The target was methylated-DNA--[protein]-cysteine S-methyltransferase.

Target sequence: MKAQLLTMSTPDGPFTIIARDGVVLASGWTAVPGELTGQIHPGLLPGEYETVPRLGAVSEAVAEFYAGNPAPAMQVPVLQKSGPFRGHAWDMLRTVAPGHPVTYTEYAELSGNVKAVRAAASACAFNAAALFVPCHRVIRSDGSLGGFRWGLAIKESLLARERQQALLPSAPG

Starting nanobody, numbered sequentially along the chain: QVQLVETGGGLVQPGGSLRLSCTASGFDFSDYSMTWYRQAPGKQRELVAVISHNGRLKNYTDSVRGRFTISRDNTKNMVYLQMNSLKPEDTAVYYCNVGPDSSWGQGTQVTVSS

The predicted pose of the binder on its target:
């Protein structure tokens, strides 16, 4: 199965996307595709890759996010494979609104129950589709960032952008 | 065993409203978060809304935020979805669910067309 690979420049550095038929399999702030392929479940791992100059709605959603419009990224199809809890927890992340991050405890409560904090944190750590599955929107209860595979500077940058946009009145519908 | 029964679907014009209900049994309802999912023909099932076990935390997918309201009644083992300002793209079968358990009910059809 052949996948498309794109690295694009962003204010947070190079961002690489691996997608198949418009469905994101992995993404992150790196210029090194090997850092993404290791996150893809073996059952989804592409056999071949084609470097492309754009990915249609997928790459446009990234550009829109950095232009101040985070909504299109949540409409991009994503495919990740794991156990039923982690899959459910990833779905839950896509309901966390930009500018309104949740704590790890709140995320665990939403994903099932409060006792699942370690499993919820693990879902964030094993998220292969950064930005499209917004694990950066989960923070510690004291307001500190916690962890982020792509570095805390990038996590802080993403949260700050989303906070800024949540303070502005929405003009486009 | 877990049983989930969805009701309240129907045919409605754009801009209209519907209230979906889900009756849950076979587990300690007040211990778990509850979700609504929907599936349109030819599309993947998508999470629509979630409510925590005590009702204090609620989240929604972006496409329904501000239009749909999830709620629950732990004394009746019921979860609800109030759907306002309905659009044709809301047309789908709606399912309630109890976290990552793969038990699904029959769902209830919502059709929004003029």
């Amino acid at each position: 199965m052949k996948a498309q690979l794109l690295t694009m420049s962003t204010p947070d550095g190079p961002f690489t996307i691996i997608a198949r038929d418009g469905v994101v399999l992995a993404s992150g702030w790196t210029a090194v595709p090997g850092e993404l392929t290791g996150q893809i479940h073996p059952g989804l791992l592409p056999g071949e890759y084609e470097t492309v100059p754009r990915l249609g709605a997928v790459s446009e959603a990234v550009a829109e996010f950095y232009a101040g419009n985070p909504a299109p990224a949540m409409q991009v199809p994503v495919l990740q494979k794991s156990g039923p809890f982690r899959g459910h927890a990833w779905d839950m992340l896509r309901t966390v609104a930009p500018g309104h991050p949740v704590t790890y405890t709140e995320y665990a409560e939403l994903s099932g129950n409060v006792k699942a904090v370690r499993a919820a944190a693990s879902a964030c750590a094993f998220n292969a589709a950064a930005l499209f599955v917004p694990c950066h929107r989960v923070i510690r209860s004291d307001g500190s960032l916690g962890g982020f595979r792509w570095g805390l500077a990038i996590k802080e940058s993403l949260l700050a952008r989303e906070r800024q946009q949540a303070l502005l009145p929405s003009a486009p519908g | 065993q877990v049983q989930l029964v969805e009701t309240g679907g129907g045919l409605v014009q754009p801009g209209g409203s519907l209230r979906l209900s889900c009756t849950a049994s076979g587990f300690d309802f007040s211990d778990y978060s509850m979700t609504w999912y929907r599936q349109a023909p030819g599309k993947q099932r998508e999470l629509v809304a979630v409510i925590s076990h005590n009702g204090r935390l609620k989240n929604y997918t972006d496409s329904v935020r501000g239009r749909f309201t999830i709620s629950r009644d732990n004394t009746k083992n019921m979860v609800y979805l109030q759907m306002n300002s309905l659009k044709p793209e809301d047309t789908a079968v709606y399912y309630c669910n109890v976290g990552p358990d793969s038990s699904w009910g029959q769902g209830t059809q919502v059709t929004v067309s003029s």

All the structures and binding outcomes here were computed predictions, with no affinity measurements behind them.

The first mutant combined S52H and L57N in the nanobody's CDR2, and the modelled interaction got much weaker. In the parent, Leu57 had packed against the target's Glu106, Glu109 and Leu110, while Ser52 only grazed the latter two. The mutant could not be placed reliably on the target. Trading leucine for a polar amide may have cost a greasy contact, or histidine may have been a poor fit. The starting design remained the parent.

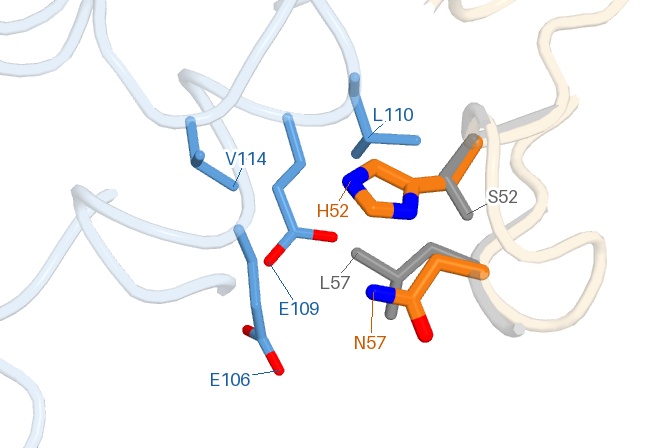
S52H and L57N, overlaid on the parent's pose near target Glu106, Glu109 and Leu110, with old side chains gray, new ones orange and target residues blue. Here and below, any dashes link polar atoms that lie close in one sampled model; the text goes by what most predictions agree on, which may be fewer bonds.

Next came S33Y in CDR1 with S52Y, which left the predicted interaction far weaker and was dropped. The binder's Ser33 had rested on the target's Leu110, hydrogen-bonded to the backbone of Leu110 and Gly112, and made a further main-chain hydrogen bond with Gly112. So close an approach probably left little room for an aromatic ring. With two new tyrosines and no dependable pose, though, neither could be singled out.

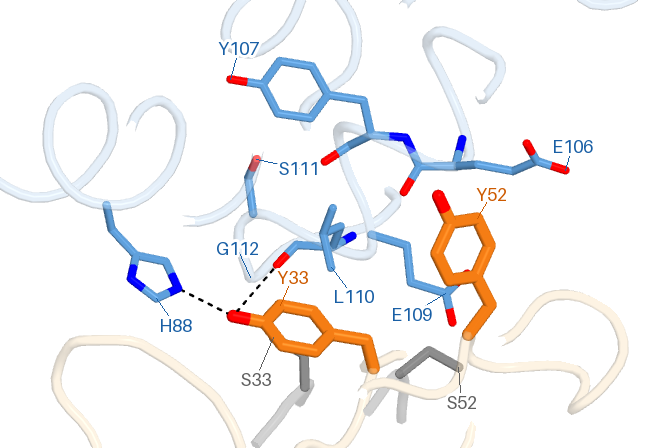
S33Y and S52Y beside target Glu109, Leu110, Ser111 and Gly112.

Pairing T35A in CDR1 with L57F also weakened the modelled interaction sharply. The binder's Thr35 had only brushed the target's His88 and Met92, and alanine shortened its reach. Phenylalanine kept position 57 hydrophobic, but put a broad, flat ring where leucine had fitted against the helix carrying Leu110. No convincing complex emerged to show which mattered, and both swaps were discarded.

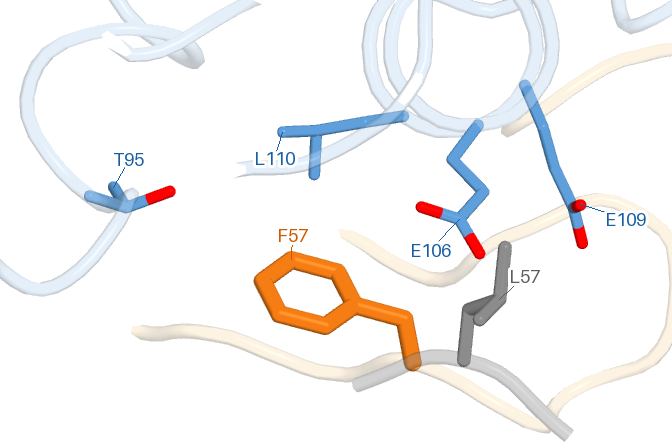
L57F with target Thr95, Glu106, Glu109 and Leu110.

With L57T and the CDR3 swap G99R, the computed interaction again became much weaker, so the parent stood. Threonine offered less hydrocarbon than leucine to cover the target's Leu110. Arginine added a long, charged side chain where the binder's Gly99 had scarcely met the target's His88. Either could have contributed, as the mutant had no trustworthy pose to inspect.

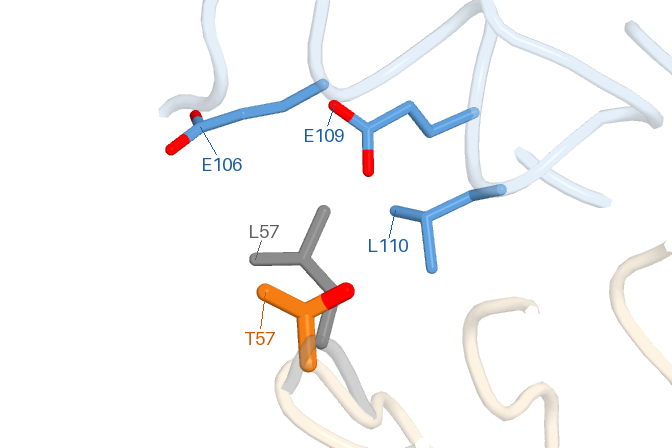
L57T, superimposed on the parent's pose, near target Glu106, Glu109 and Leu110.

The mutant carrying S33K and G99V showed a large drop in predicted binding and was set aside. Its position on the target was uncertain. Lysine may have been too long for the spot where Ser33 met the target's backbone, while valine added bulk near the target's His88 and restricted a flexible glycine position. Their separate effects could not be read from this pair.

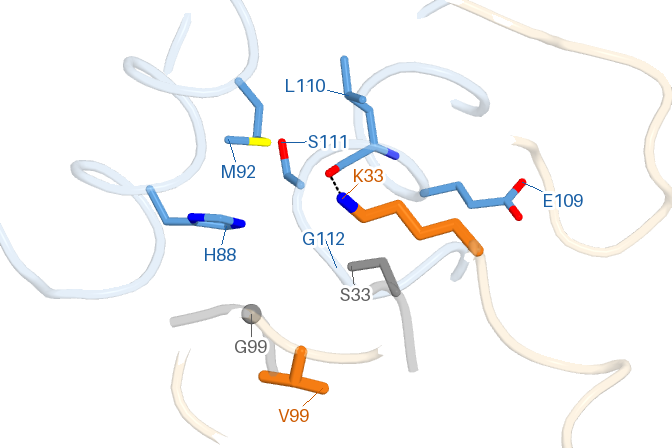
S33K and G99V among target His88, Met92, Leu110 and Gly112.

D31E and S33A were then tried together in CDR1, and the modelled interaction got stronger. Ala33 gave up the serine's side-chain hydrogen bonds, yet still packed on the target's Leu110 and kept the main-chain bond with Gly112. The hydroxyl was evidently dispensable, and a methyl group may have suited the neighbouring leucine. Glu31 only skimmed the target's Asn113, where aspartate had skimmed both Gly112 and Asn113. The gain could not be assigned to one swap, and both went into the new parent.

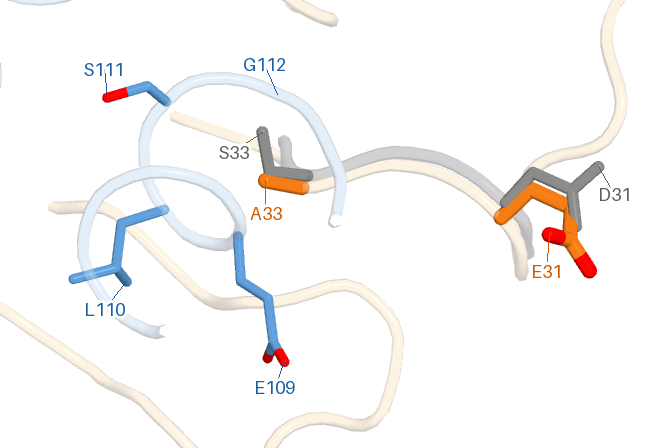
S33A and D31E near target Glu109, Leu110, Ser111 and Gly112.

On that background, L57S with P100I made the predicted interaction much weaker, and neither was kept. Serine removed most of the side chain that had lain against the target's Glu106, Glu109 and Leu110. In CDR3, isoleucine replaced a proline that had packed on the target's Phe85 and His88. No reliable pose was found, although it was suggestive that every mutant lacking Leu57 had so far fared badly.

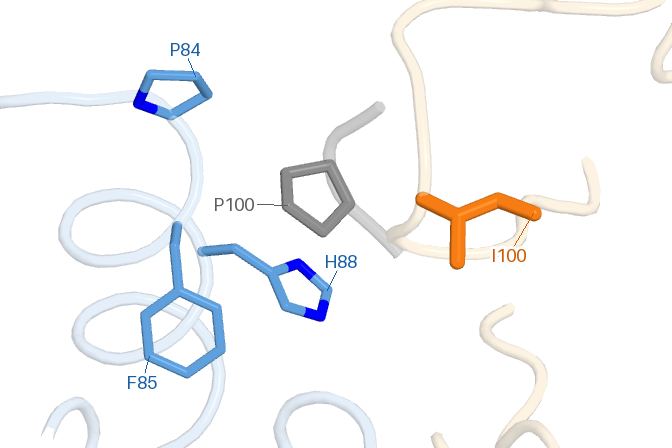
P100I, laid onto the parent's pose, beside target Pro84, Phe85 and His88.

A33L came with N59I in CDR2, and the computed interaction weakened greatly. The binder's Asn59 had leaned on the target's Thr95, and Ala33 had sat close against Leu110 and Gly112. Both swaps added hydrophobic bulk, yet the complex lost its well-defined arrangement. Crowding at position 33 would fit the tyrosine and lysine results, but Ile59 might also have interfered. The parent was unchanged.

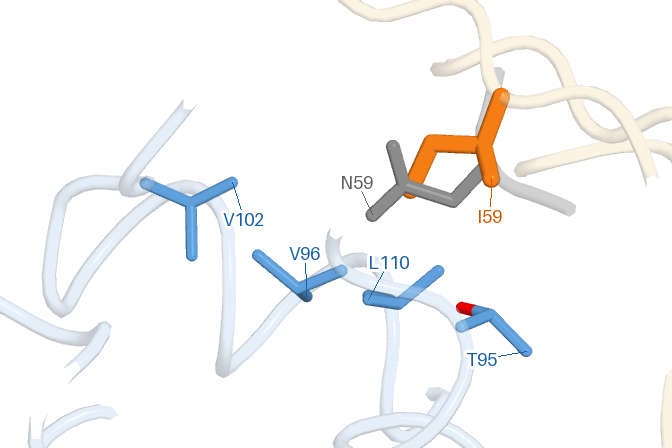
N59I with target Thr95, Val96, Val102 and Leu110.

For V50M plus S52H, both in CDR2, the modelled interaction came out far weaker, and the pair was abandoned. The binder's Val50 had bridged the target's Met92 and Leu110, a nonpolar patch well matched to a compact side chain. The longer methionine may have overfilled it. However, His52 had now appeared in two mutants without a credible pose, so it was just as much a suspect.

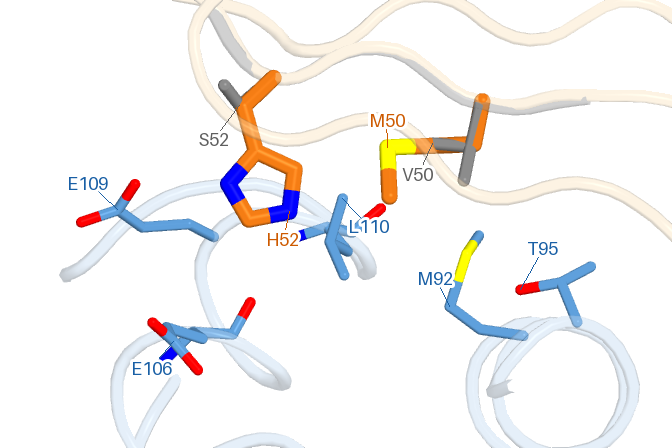
V50M and S52H, overlaid on the parent's pose, near target Met92, Glu109 and Leu110.

Combining Y32H in CDR1 with G99K gave a weaker predicted interaction, so these swaps were left behind too. Lys99 did pack on the target's His88, which glycine had hardly reached. But His32 lost the tyrosine's faint contact with the target's Gly112 and Asn113, and the binder's Pro100 no longer packed on Phe85. Those losses may have outweighed the new contact.

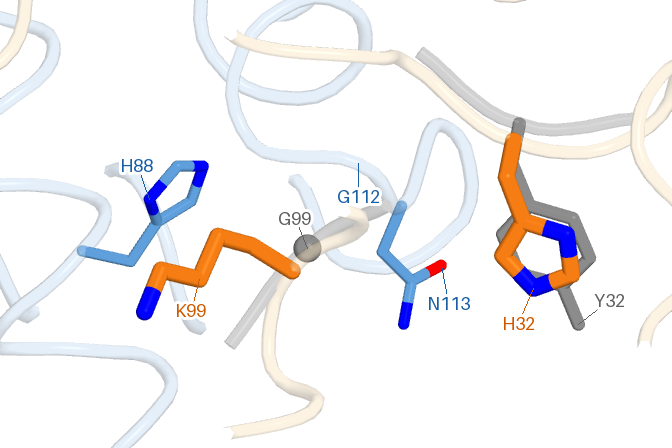
G99K and Y32H with target His88, Gly112 and Asn113.

The single swap A33I was enough to make the modelled interaction much weaker, and alanine stayed. Here the effect belonged to one position. Ala33 had touched the target's Leu110 while its main chain bonded with Gly112, and with isoleucine no dependable pose remained. The likely explanation was size: serine and alanine let the two backbones meet, whereas every larger residue tried here could have held them apart.

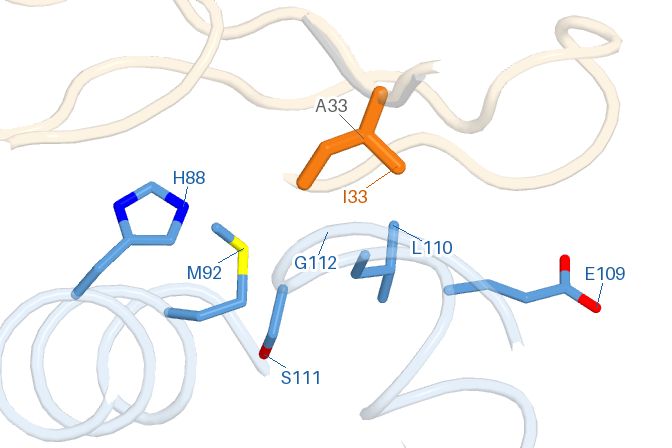
A33I, superimposed on the parent's pose, near target Leu110, Ser111 and Gly112.

Another single swap, S52N, strengthened the modelled interaction. The binder's serine had made only glancing contact with the target's Glu109 and Leu110, but Asn52 both packed against Glu109 and hydrogen-bonded to it. The amide apparently supplied a donor with enough reach, without the bulk of the histidine and tyrosine rings tried earlier. This mutant became the parent.

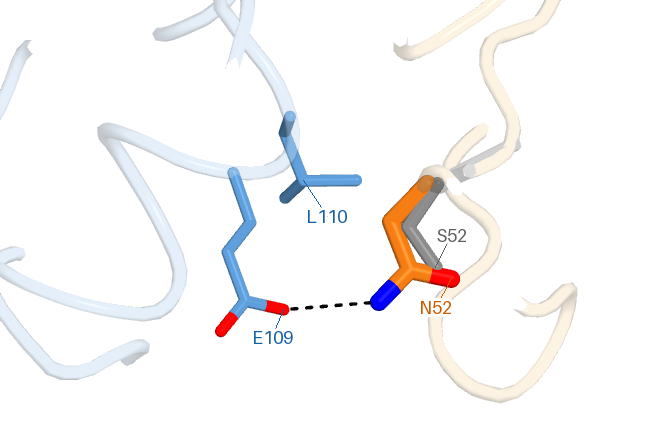
S52N beside target Glu109 and Leu110.

L57F returned, this time alone, and the predicted interaction got far weaker. In this parent the binder's Leu57 had packed on the target's Glu106 and Leu110, and phenylalanine left the complex without a reliable pose. Hydrophobicity was therefore not sufficient. Together with the paired asparagine, threonine and serine mutants, this suggested that the site favored leucine's particular size and shape, and leucine was retained.

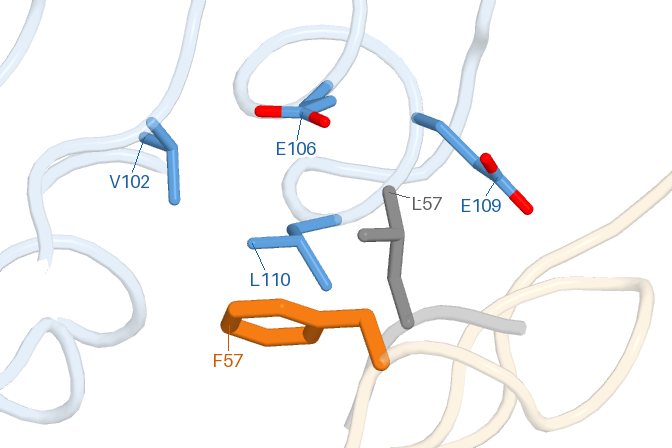
L57F with target Val102, Glu106, Glu109 and Leu110.

When G99V and P100V were introduced together in CDR3, the computed interaction grew stronger. The loop's contact shifted by one residue. Pro100 had packed on the target's Pro84, Phe85 and His88, with Gly99 making no lasting contact; now Val99 packed on Phe85 and His88, and Val100 had no stable contact. Elsewhere, the binder's Thr35 and Tyr37 gained packing on His88 and its Tyr32 on Asn113, while its Arg65 stopped packing on the target's Ala97.

Replacing a glycine and a proline may have reshaped the loop and let the nanobody settle more closely around His88. Valine at 99 had also been in a much weaker mutant, but alongside Lys33 and with Pro100 still present. The credit here went to the pair, and both were carried forward.

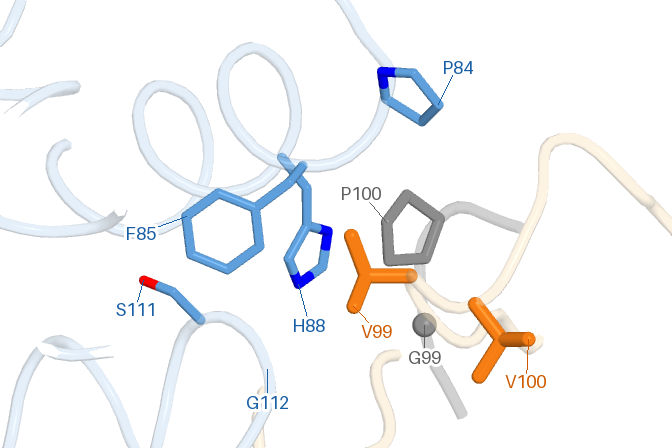
G99V and P100V near target Pro84, Phe85 and His88.

Y32V with T35L, both in CDR1, weakened the modelled interaction severely and was not adopted. In the parent, Tyr32 had packed on the target's Asn113 and Thr35 on His88. Valine may have been too short to reach the former, and leucine too large beside the latter. Without a reliable pose, those possibilities could not be separated.

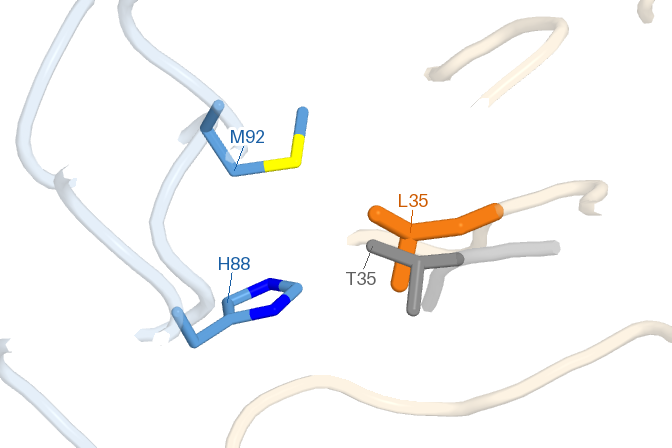
T35L beside target His88 and Met92.

The best design overall carried D31E, S33A, S52N, G99V and P100V. Its modelled interaction was far stronger than that of the starting nanobody, and its interface was predicted with confidence.

Final sequence: QVQLVETGGGLVQPGGSLRLSCTASGFDFSEYAMTWYRQAPGKQRELVAVINHNGRLKNYTDSVRGRFTISRDNTKNMVYLQMNSLKPEDTAVYYCNVVVDSSWGQGTQVTVSS

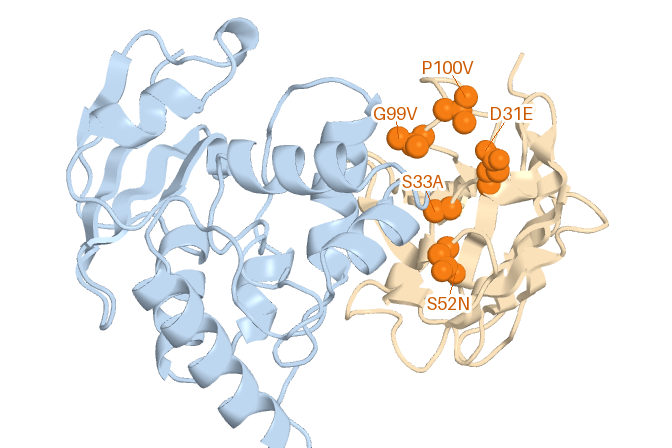
The whole final complex, with the target pale blue, the binder pale orange and the side chains that differ from the start as orange spheres.

Taken together, the predictions favored a close fit of modest side chains around the target's Leu110. That meant a very small residue at binder position 33, allowing the main-chain bond to Gly112, with valine kept at 50 and leucine at 57. At 52 they favored asparagine, a compact hydrogen-bond partner for the target's Glu109.

Around the target's Phe85 and His88, they favored nonpolar packing from Val99, introduced together with Val100, and supported by Thr35 against His88. The binder's Tyr32 covered Asn113. Several positions that were never varied also carried the interface: framework Tyr37 hydrogen-bonded to the target's His88 and Asp91, Leu47 packed on Asp91 and Met92, and Arg65 bonded to the backbone of Thr95, on which CDR2's Asn59 also rested.

The clearest things to avoid, each shown by a single swap, were a bulky residue such as isoleucine at binder position 33 and phenylalanine at 57. Small polar residues at 57, rings at 52 and long positive side chains at 99 also accompanied weaker predicted binding, although only ever in combination with other swaps.